Nanobody Side Chains at the Surface of a DUF6966 Protein

A phenylalanine stands out on one helix of our target, a DUF6966 domain-containing protein from Candidatus Berkiella cookevillensis, offering an aromatic ring beside a run of acidic side chains. The binder is a nanobody of 114 residues. All structures and binding effects here are calculated, and only experiments could confirm them.

Target sequence: MCKRRKVTQSEEMIKIIKEIMILIEYDYIGKENRYYKYFEIVLERLNKPHDLKKMVKELRGLFGGMGTFNDFLLHKDLVTLLIEENDRLEEQKENLFSLCEEILGSDFK

Starting nanobody: QVQLVESGGGLVQAEGSLRLSCLVSGDAASFNSAGWYRQAPGKQREFVARIGYSGTTRYADSVRGRFTISKDNSKKTLYLQMGSLQPEDTAVYYCRLFYGGIYWGQGTQVTVSS

The two are predicted to dock like this:
Amino acid sequence: MCKRRKVTQSEEMIKIIKEIMILIEYDYIGKENRYYKYFEIVLERLNKPHDLKKMVKELRGLFGGMGTFNDFLLHKDLVTLLIEENDRLEEQKENLFSLCEEILGSDFK
Amino acid sequence: QVQLVESGGGLVQAEGSLRLSCLVSGDAASFNSAGWYRQAPGKQREFVARIGYSGTTRYADSVRGRFTISKDNSKKTLYLQMGSLQPEDTAVYYCRLFYGGIYWGQGTQVTVSS
């Protein structure tokens, strides 16, 4: 195990996105959820040569307010919110936002 | 536009208590994730406490058992009840909100004298 290697921003983003996708699987729609499918595509691009800053510019839409990923919540069914899973999701949304802001600075928001 | 205004800081003796408040104003529909951070002179800003959308709380090890975070959604206010204060708790305390972005207050000074 190499514990001295510095984790890149792309590697950190992959970790966060993977956790988000795991959390979305708890939603009653599961992997058919449009955000799951969106993040699947982002993850594939991050695992190939890529322009990280350009990709991060595209992620701005996730954090636009009402009707975006910003207010997306996990449900067990049409009316029942999940509790612990949404708390974890909100933490990961924040982690993703913070990393994007680190990458682009004021240009992100 | 979201704005955060902290209050309740001041000078207090060791082992004393303070209650900080953070009034959220503007276009925030709810508290997705809200918390308190602090920055002592010459140190980096550090996490103190967080309250999630559903009310689940998390604390830094250094304050667990002494500080309590809470919120009042109807008043759009976040609270930090600080007990058993020690000189090392001296810092500027910042309210932080995540809702479509990350917002910080201007901070309120807490000074704990020995």

Residues are numbered sequentially along each chain, with no antibody numbering scheme. The ring is the target's Phe97, and its acidic neighbors are Asp87, Glu90, Glu91 and Glu94. Of the nanobody's binding loops, CDR1 reaches Asn70, Glu90 and Glu94, CDR2 lies mainly along the acids, and CDR3 covers Phe97. Every swap is made in the template, the best binder so far.

We begin with Asn32 to Lys in CDR1. The asparagine hydrogen bonds to the target's Glu90 and to the backbone of Asn70. With this swap included, the binder is predicted to track the template closely. Lysine keeps the backbone bond and trades the Glu90 hydrogen bond for a salt bridge with the target's Asp71, apparently an even exchange. The template stays.

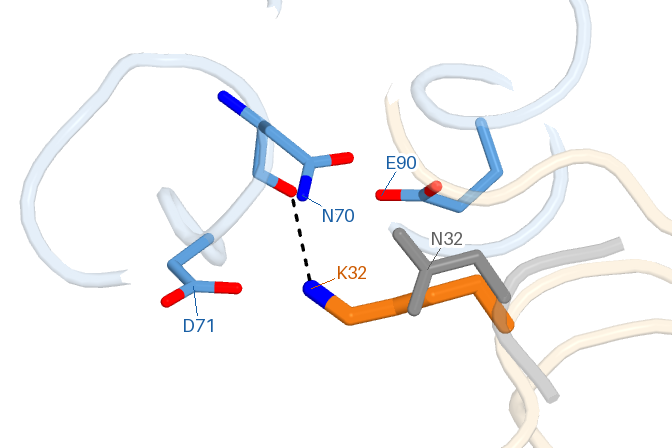
Asn32 to Lys near the target's Asn70, Asp71 and Glu90, with the old side chain gray, the new one orange and target residues blue. Only one of the repeated predictions is pictured each time, with dashes for its possible hydrogen bonds; the text follows the consensus of the predictions, so the two can differ.

The next mutant pairs Asn32 to Thr with Arg96 to Glu, whose arginine forms a salt bridge from CDR3 to the target's Glu94. Compared with the template, the pair produces looser predicted binding. No reliable placement emerges. Glutamate facing glutamate is a plausible cause, though the shorter threonine may contribute.

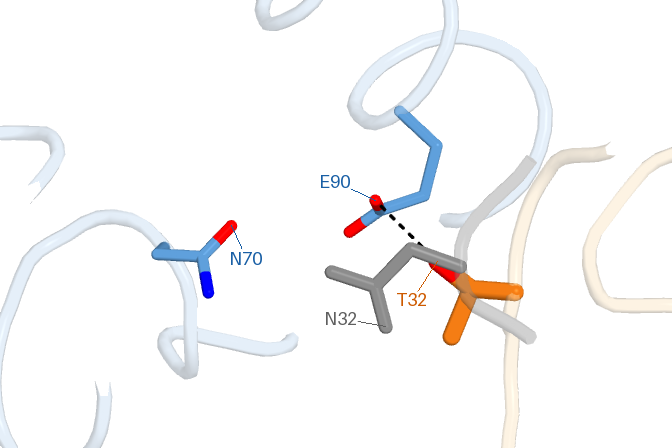
Asn32 to Thr near the target's Asn70 and Glu90.

Now Asn32 to Lys returns with Gly52 to Ser and Gly100 to Asn. In CDR2, Gly52 only grazes the target's Asp87, while in CDR3 the backbone of Gly100 hydrogen bonds to the target's Asn70 and Lys109. Judged against the template, this mutant's modelled hold is firmer, and it becomes the template. Ser52 hydrogen bonds to Asp87, and Lys32 now forms a salt bridge with Glu90, despite lying near the target's positive Lys93. Asn100 makes only light contact, and the binder's Ser33 loses its bond to Glu94. Lysine alone was neutral, so the gain probably needs at least one of the other swaps.

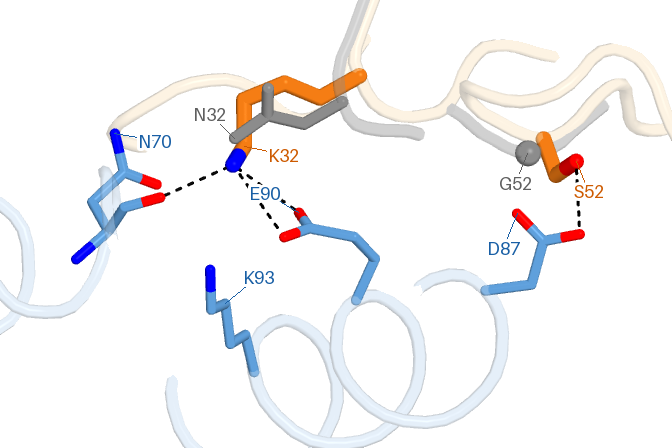
Asn32 to Lys and Gly52 to Ser near the target's Asn70, Asp87, Glu90 and Lys93.

Consider Lys32 to Arg, Ser52 to Asp and Thr56 to Asp. The lysine engages the target's Asn70 and Glu90, and both hydroxyls bond to Asp87. These swaps leave the predicted hold far looser than the template's, with no dependable pose. Placing carboxylates where hydroxyls met an aspartate likely creates repulsion.

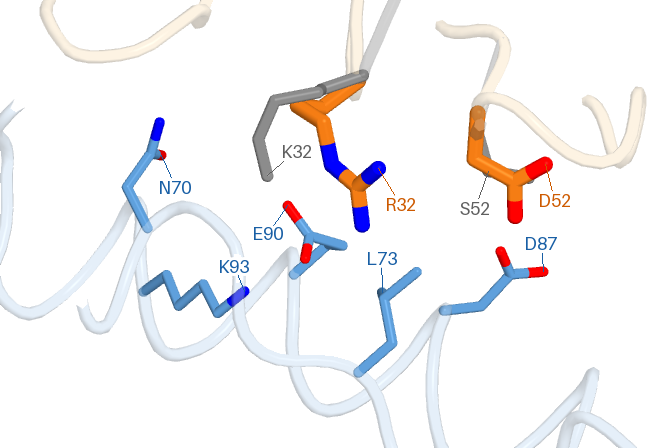
Lys32 to Arg and Ser52 to Asp laid onto the template's pose, near the target's Asn70, Asp87 and Glu90.

Another mutant combines Lys32 to Asp, Thr56 to Arg and Asn100 to Thr. The old residues supply, respectively, the salt bridge to the target's Glu90, a bond to Asp87 and light contact around Phe63 and Phe97. The combination renders the binder much less potent at binding in the prediction, and its position is unresolved. Reversing the charge beside Glu90 is a reasonable suspect, but that swap is not isolated.

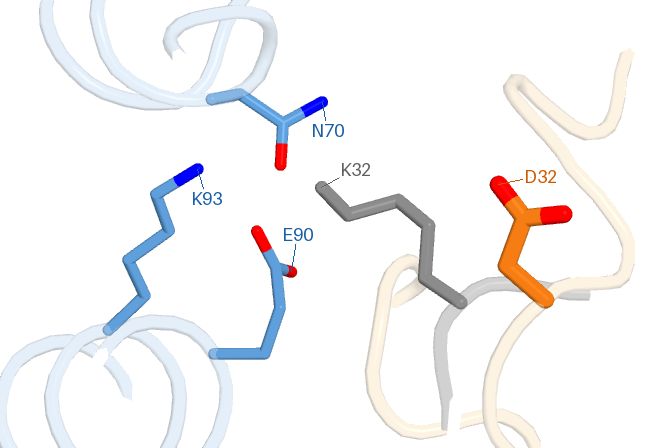
Lys32 to Asp laid onto the template's pose, near the target's Asn70, Glu90 and Lys93.

Phe98 to Leu alters a CDR3 ring that rests against the target's Phe63, Lys93, Glu94 and Phe97. The computed effect is unfavorable for binding. The nanobody adopts a different pose, with Leu98 against the target's Leu73. Leucine is also hydrophobic, so this single swap suggests that the original patch needs a larger, flatter side chain.

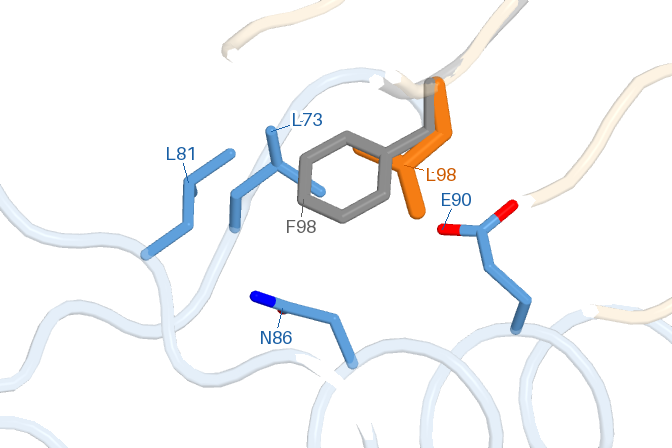
Phe98 to Leu near the target's Leu73, Leu81, Asn86 and Glu90, with the old binder laid onto the new pose.

Take Ala34 to Met, Tyr53 to Ser and Tyr99 to Leu together. Ala34 has no lasting target contact, Tyr53 brushes the target's Asp87 and Glu90, and the backbone of Tyr99 bonds to Asn70. With these swaps, the binder is expected to underperform the template. The pose shifts, and although Ser53 gains a bond to Asp87, neither Leu99 nor Lys32 bonds to Asn70, and the Glu90 salt bridge disappears. Met34 stays out of contact. The losses seem to outweigh the new bond.

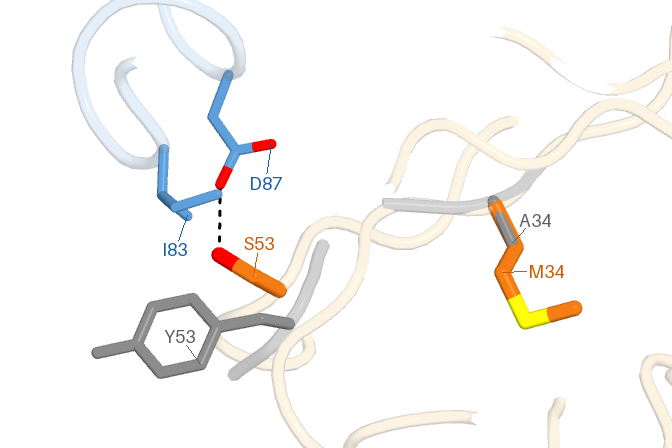
Tyr53 to Ser and Ala34 to Met with the target's Ile83 and Asp87, the old binder laid onto the new pose.

Next come Ala29 to Ser, Ser54 to Thr and Ile102 to Leu. Ala29 makes no stable contact, Ser54 hydrogen bonds to the target's Asp87, and Ile102 leans on Phe97. Relative to the template, these conservative swaps produce looser predicted binding. The pose is uncertain, so contacts cannot explain the result.

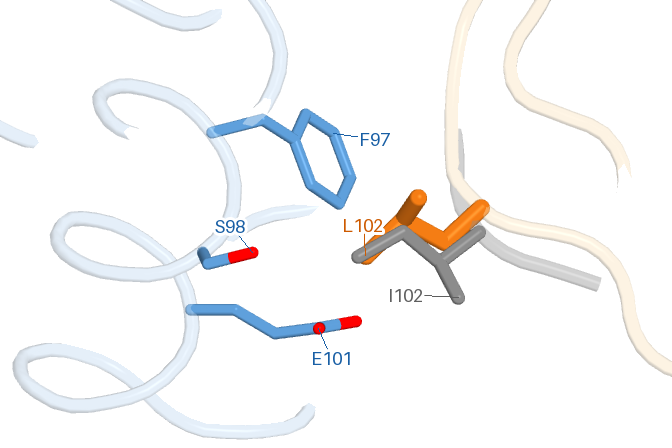
Ile102 to Leu near the target's Phe97, Ser98 and Glu101.

The following mutant carries Arg58 to Lys, Asn100 to Gln and Ile102 to Tyr. Arg58 forms a salt bridge with the target's Glu91, while the other two lie by Phe97. Its modelled hold is looser than the template's, and it has no trustworthy placement. Lysine may reach Glu91 less well, or the larger CDR3 side chains may fit poorly.

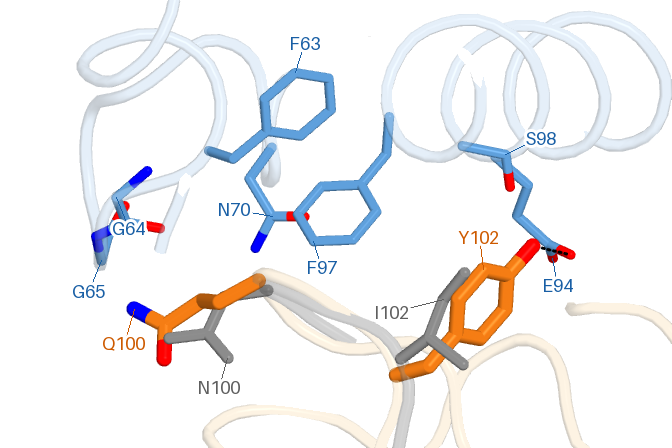
Asn100 to Gln and Ile102 to Tyr near the target's Phe63, Asn70, Glu94 and Phe97.

Ser33 to Leu, Arg50 to Asn and Gly101 to Ser replace residues that, in this template, only skim the target's Glu94, Glu91 and Phe97, respectively. The swaps leave the predicted hold looser. Leu33 settles against Glu94 and Ser101 against Phe97, while Asn50 loses touch. More contact need not help: covering a carboxylate with leucine and removing a nearby positive charge could both be costly.

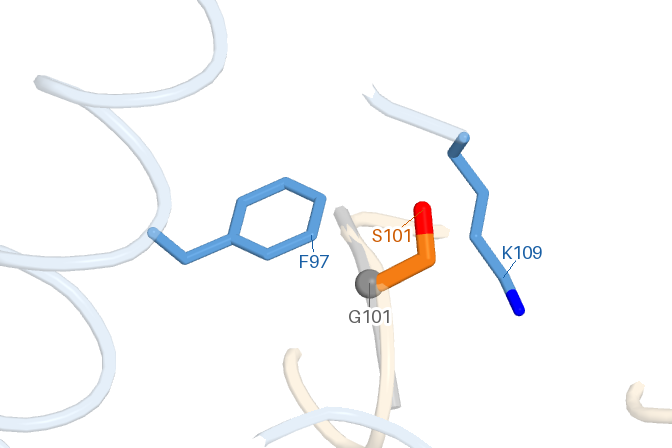
Gly101 to Ser near the target's Phe97 and Lys109.

Ser54 to Thr now appears with Gly101 to Arg, again changing a partner of the target's Asp87 and the glycine beside Phe97. The pair renders the binder far less potent at binding in the model, with no credible pose. Both mutants containing Thr54 fare poorly, so its added methyl may crowd the site, but arginine could equally be too bulky for position 101.

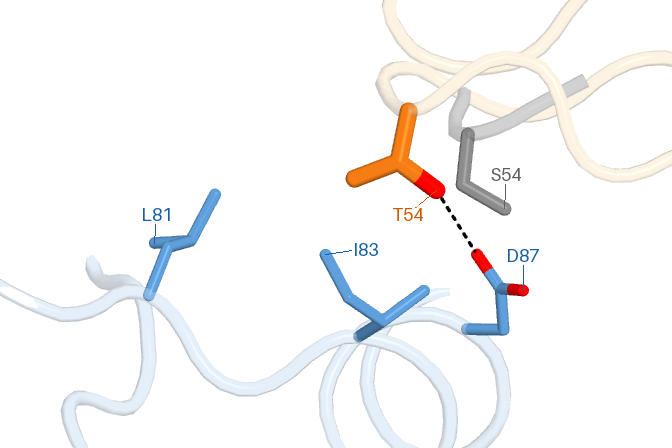
Ser54 to Thr near the target's Leu81, Ile83 and Asp87.

Phe98 to Trp revisits the ring lying on the target's Phe63, Lys93, Glu94 and Phe97. The computed effect is favorable for binding, and this mutant becomes the template. Tryptophan keeps that packing and adds a hydrogen bond to Glu90. Elsewhere in the binder, Ser33 regains its bond to Glu94 and Ile102 packs against that glutamate, while Thr56 lets go of Asp87. The indole probably suits an acid-rimmed patch because it offers both a broad face and an NH donor.

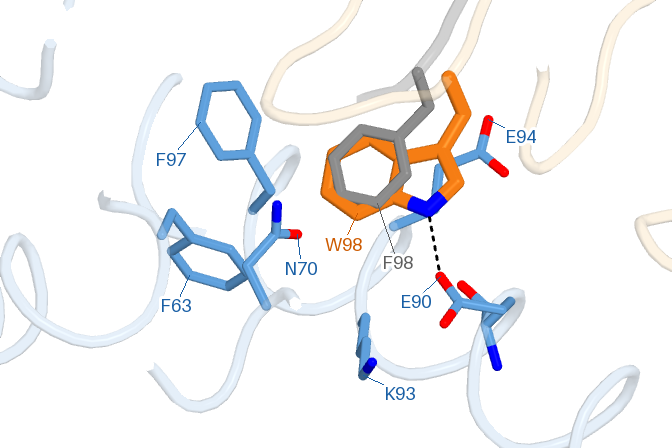
Phe98 to Trp near the target's Phe63, Glu90, Lys93, Glu94 and Phe97.

Arg50 to Lys and Arg96 to Lys change residues that both now form salt bridges with the target's Glu94. With these swaps included, the binder is predicted to outbind the template, and both carry forward. Lys96 stays with Glu94 while Lys50 turns to Glu91. The binder's Tyr53 gains packing on Leu73, and Ser33 again loses its bond. Spreading the charges across the acids may help, although neither swap is tested alone.

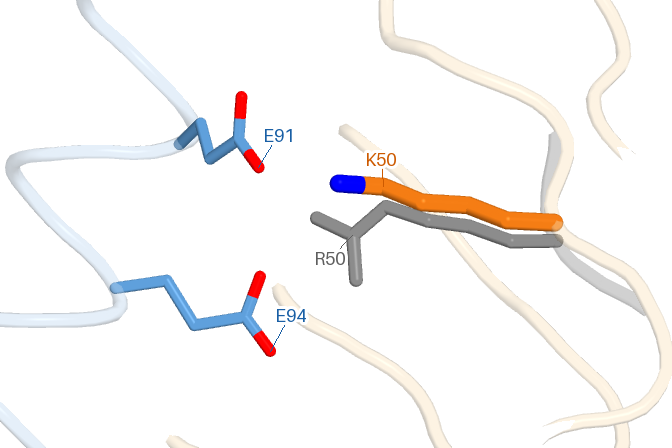
Arg50 to Lys near the target's Glu91 and Glu94.

Consider next Tyr53 to Leu, Thr56 to Asn and Ile102 to Phe. Tyr53 lies against the target's Leu73 and Glu90 and bonds through its backbone to Asp87, which Thr56 hardly reaches. Ile102 covers Glu94, Phe97 and Ser98. Together the swaps produce tighter predicted binding, giving a new template. Leu53 packs against Asn86 and Glu90, Asn56 bonds to Asp87, and Phe102 covers the same patch as isoleucine. Ser33 recovers its bond to Glu94 as Lys96 loses its salt bridge. The restored Asp87 bond and broader ring may both contribute.

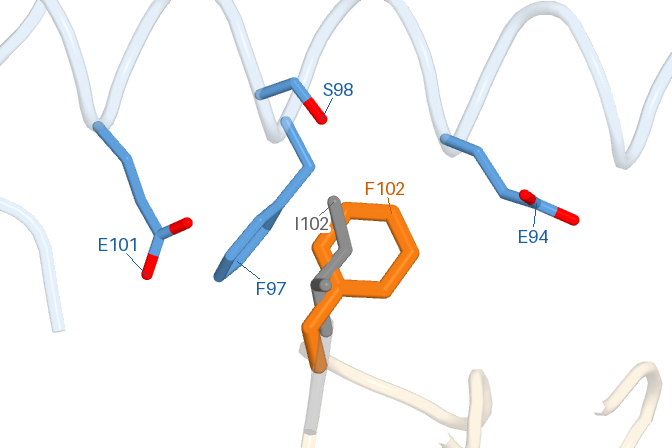
Ile102 to Phe near the target's Glu94, Phe97, Ser98 and Glu101.

Leu53 to Glu and Gly101 to Pro replace the leucine on the target's Asn86 and Glu90 and the glycine grazing Phe97 and Lys109. Judged against the template, this mutant's modelled hold is much looser, with no settled pose. Glutamate would face an acidic surface, and proline may deny CDR3 a shape that glycine allows.

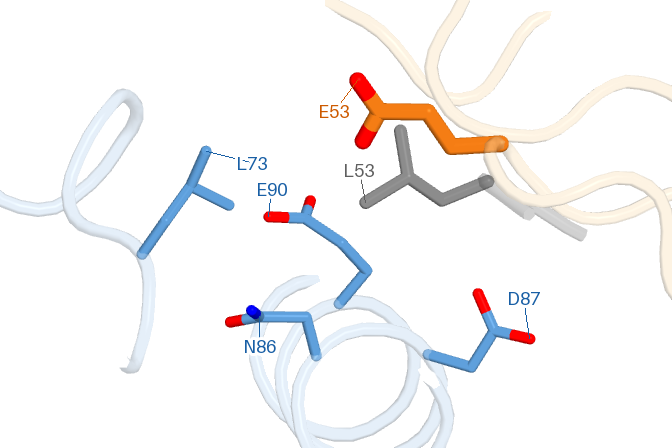
Leu53 to Glu laid onto the template's pose, near the target's Leu73, Asn86, Asp87 and Glu90.

Lys32 to Thr, Arg58 to Tyr and Tyr99 to Gln alter the residues that form salt bridges with the target's Glu90 and Glu91 and hydrogen bonds with Asn70. They leave the predicted hold far looser than the template's, and no reliable pose is found. Removing positive partners from both glutamates is a likely reason.

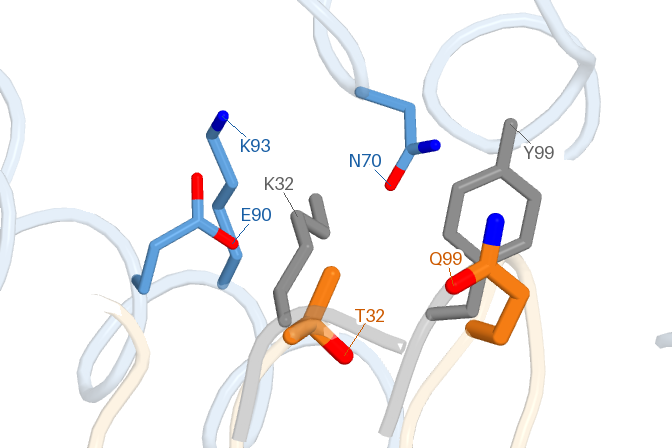
Lys32 to Thr and Tyr99 to Gln laid onto the template's pose, near the target's Asn70, Glu90 and Lys93.

The best design is therefore the template carrying Lys32, Lys50, Ser52, Leu53, Asn56, Lys96, Trp98, Asn100 and Phe102. Its interface is modelled with confidence, and it is predicted to bind far better than the starting nanobody.

Final nanobody: QVQLVESGGGLVQAEGSLRLSCLVSGDAASFKSAGWYRQAPGKQREFVAKISLSGNTRYADSVRGRFTISKDNSKKTLYLQMGSLQPEDTAVYYCKLWYNGFYWGQGTQVTVSS

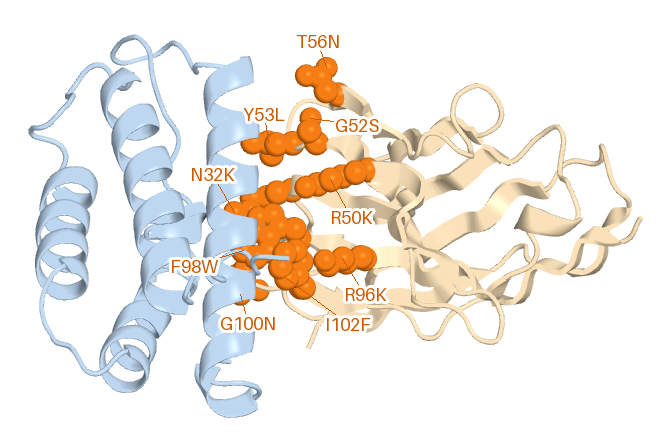
The whole final complex, with the target pale blue, the binder pale orange and side chains that differ from the start as orange spheres.

What does this target want? The predictions favor a large aromatic at binder position 98, best of all tryptophan, covering the target's Phe63 and Phe97 while bonding to Glu90, with Phe102 alongside. They favor positive side chains facing the glutamates: in the final model Lys32 meets Glu90, Arg58 meets Glu91 and Lys50 meets Glu94, which also accepts a bond from Ser33. The target's Asp87 suits small neutral donors, here Ser52, Ser54 and Asn56, with Leu53 packing nearby, and its Asn70 is held by Lys32 and the backbone of Tyr99.

The predictions disfavor shrinking the ring at binder position 98, introducing acids opposite the acidic helix, removing the positive charges and replacing Gly101. Only the position 98 preference rests on single swaps, so the other warnings are inferences from mutants with several changes.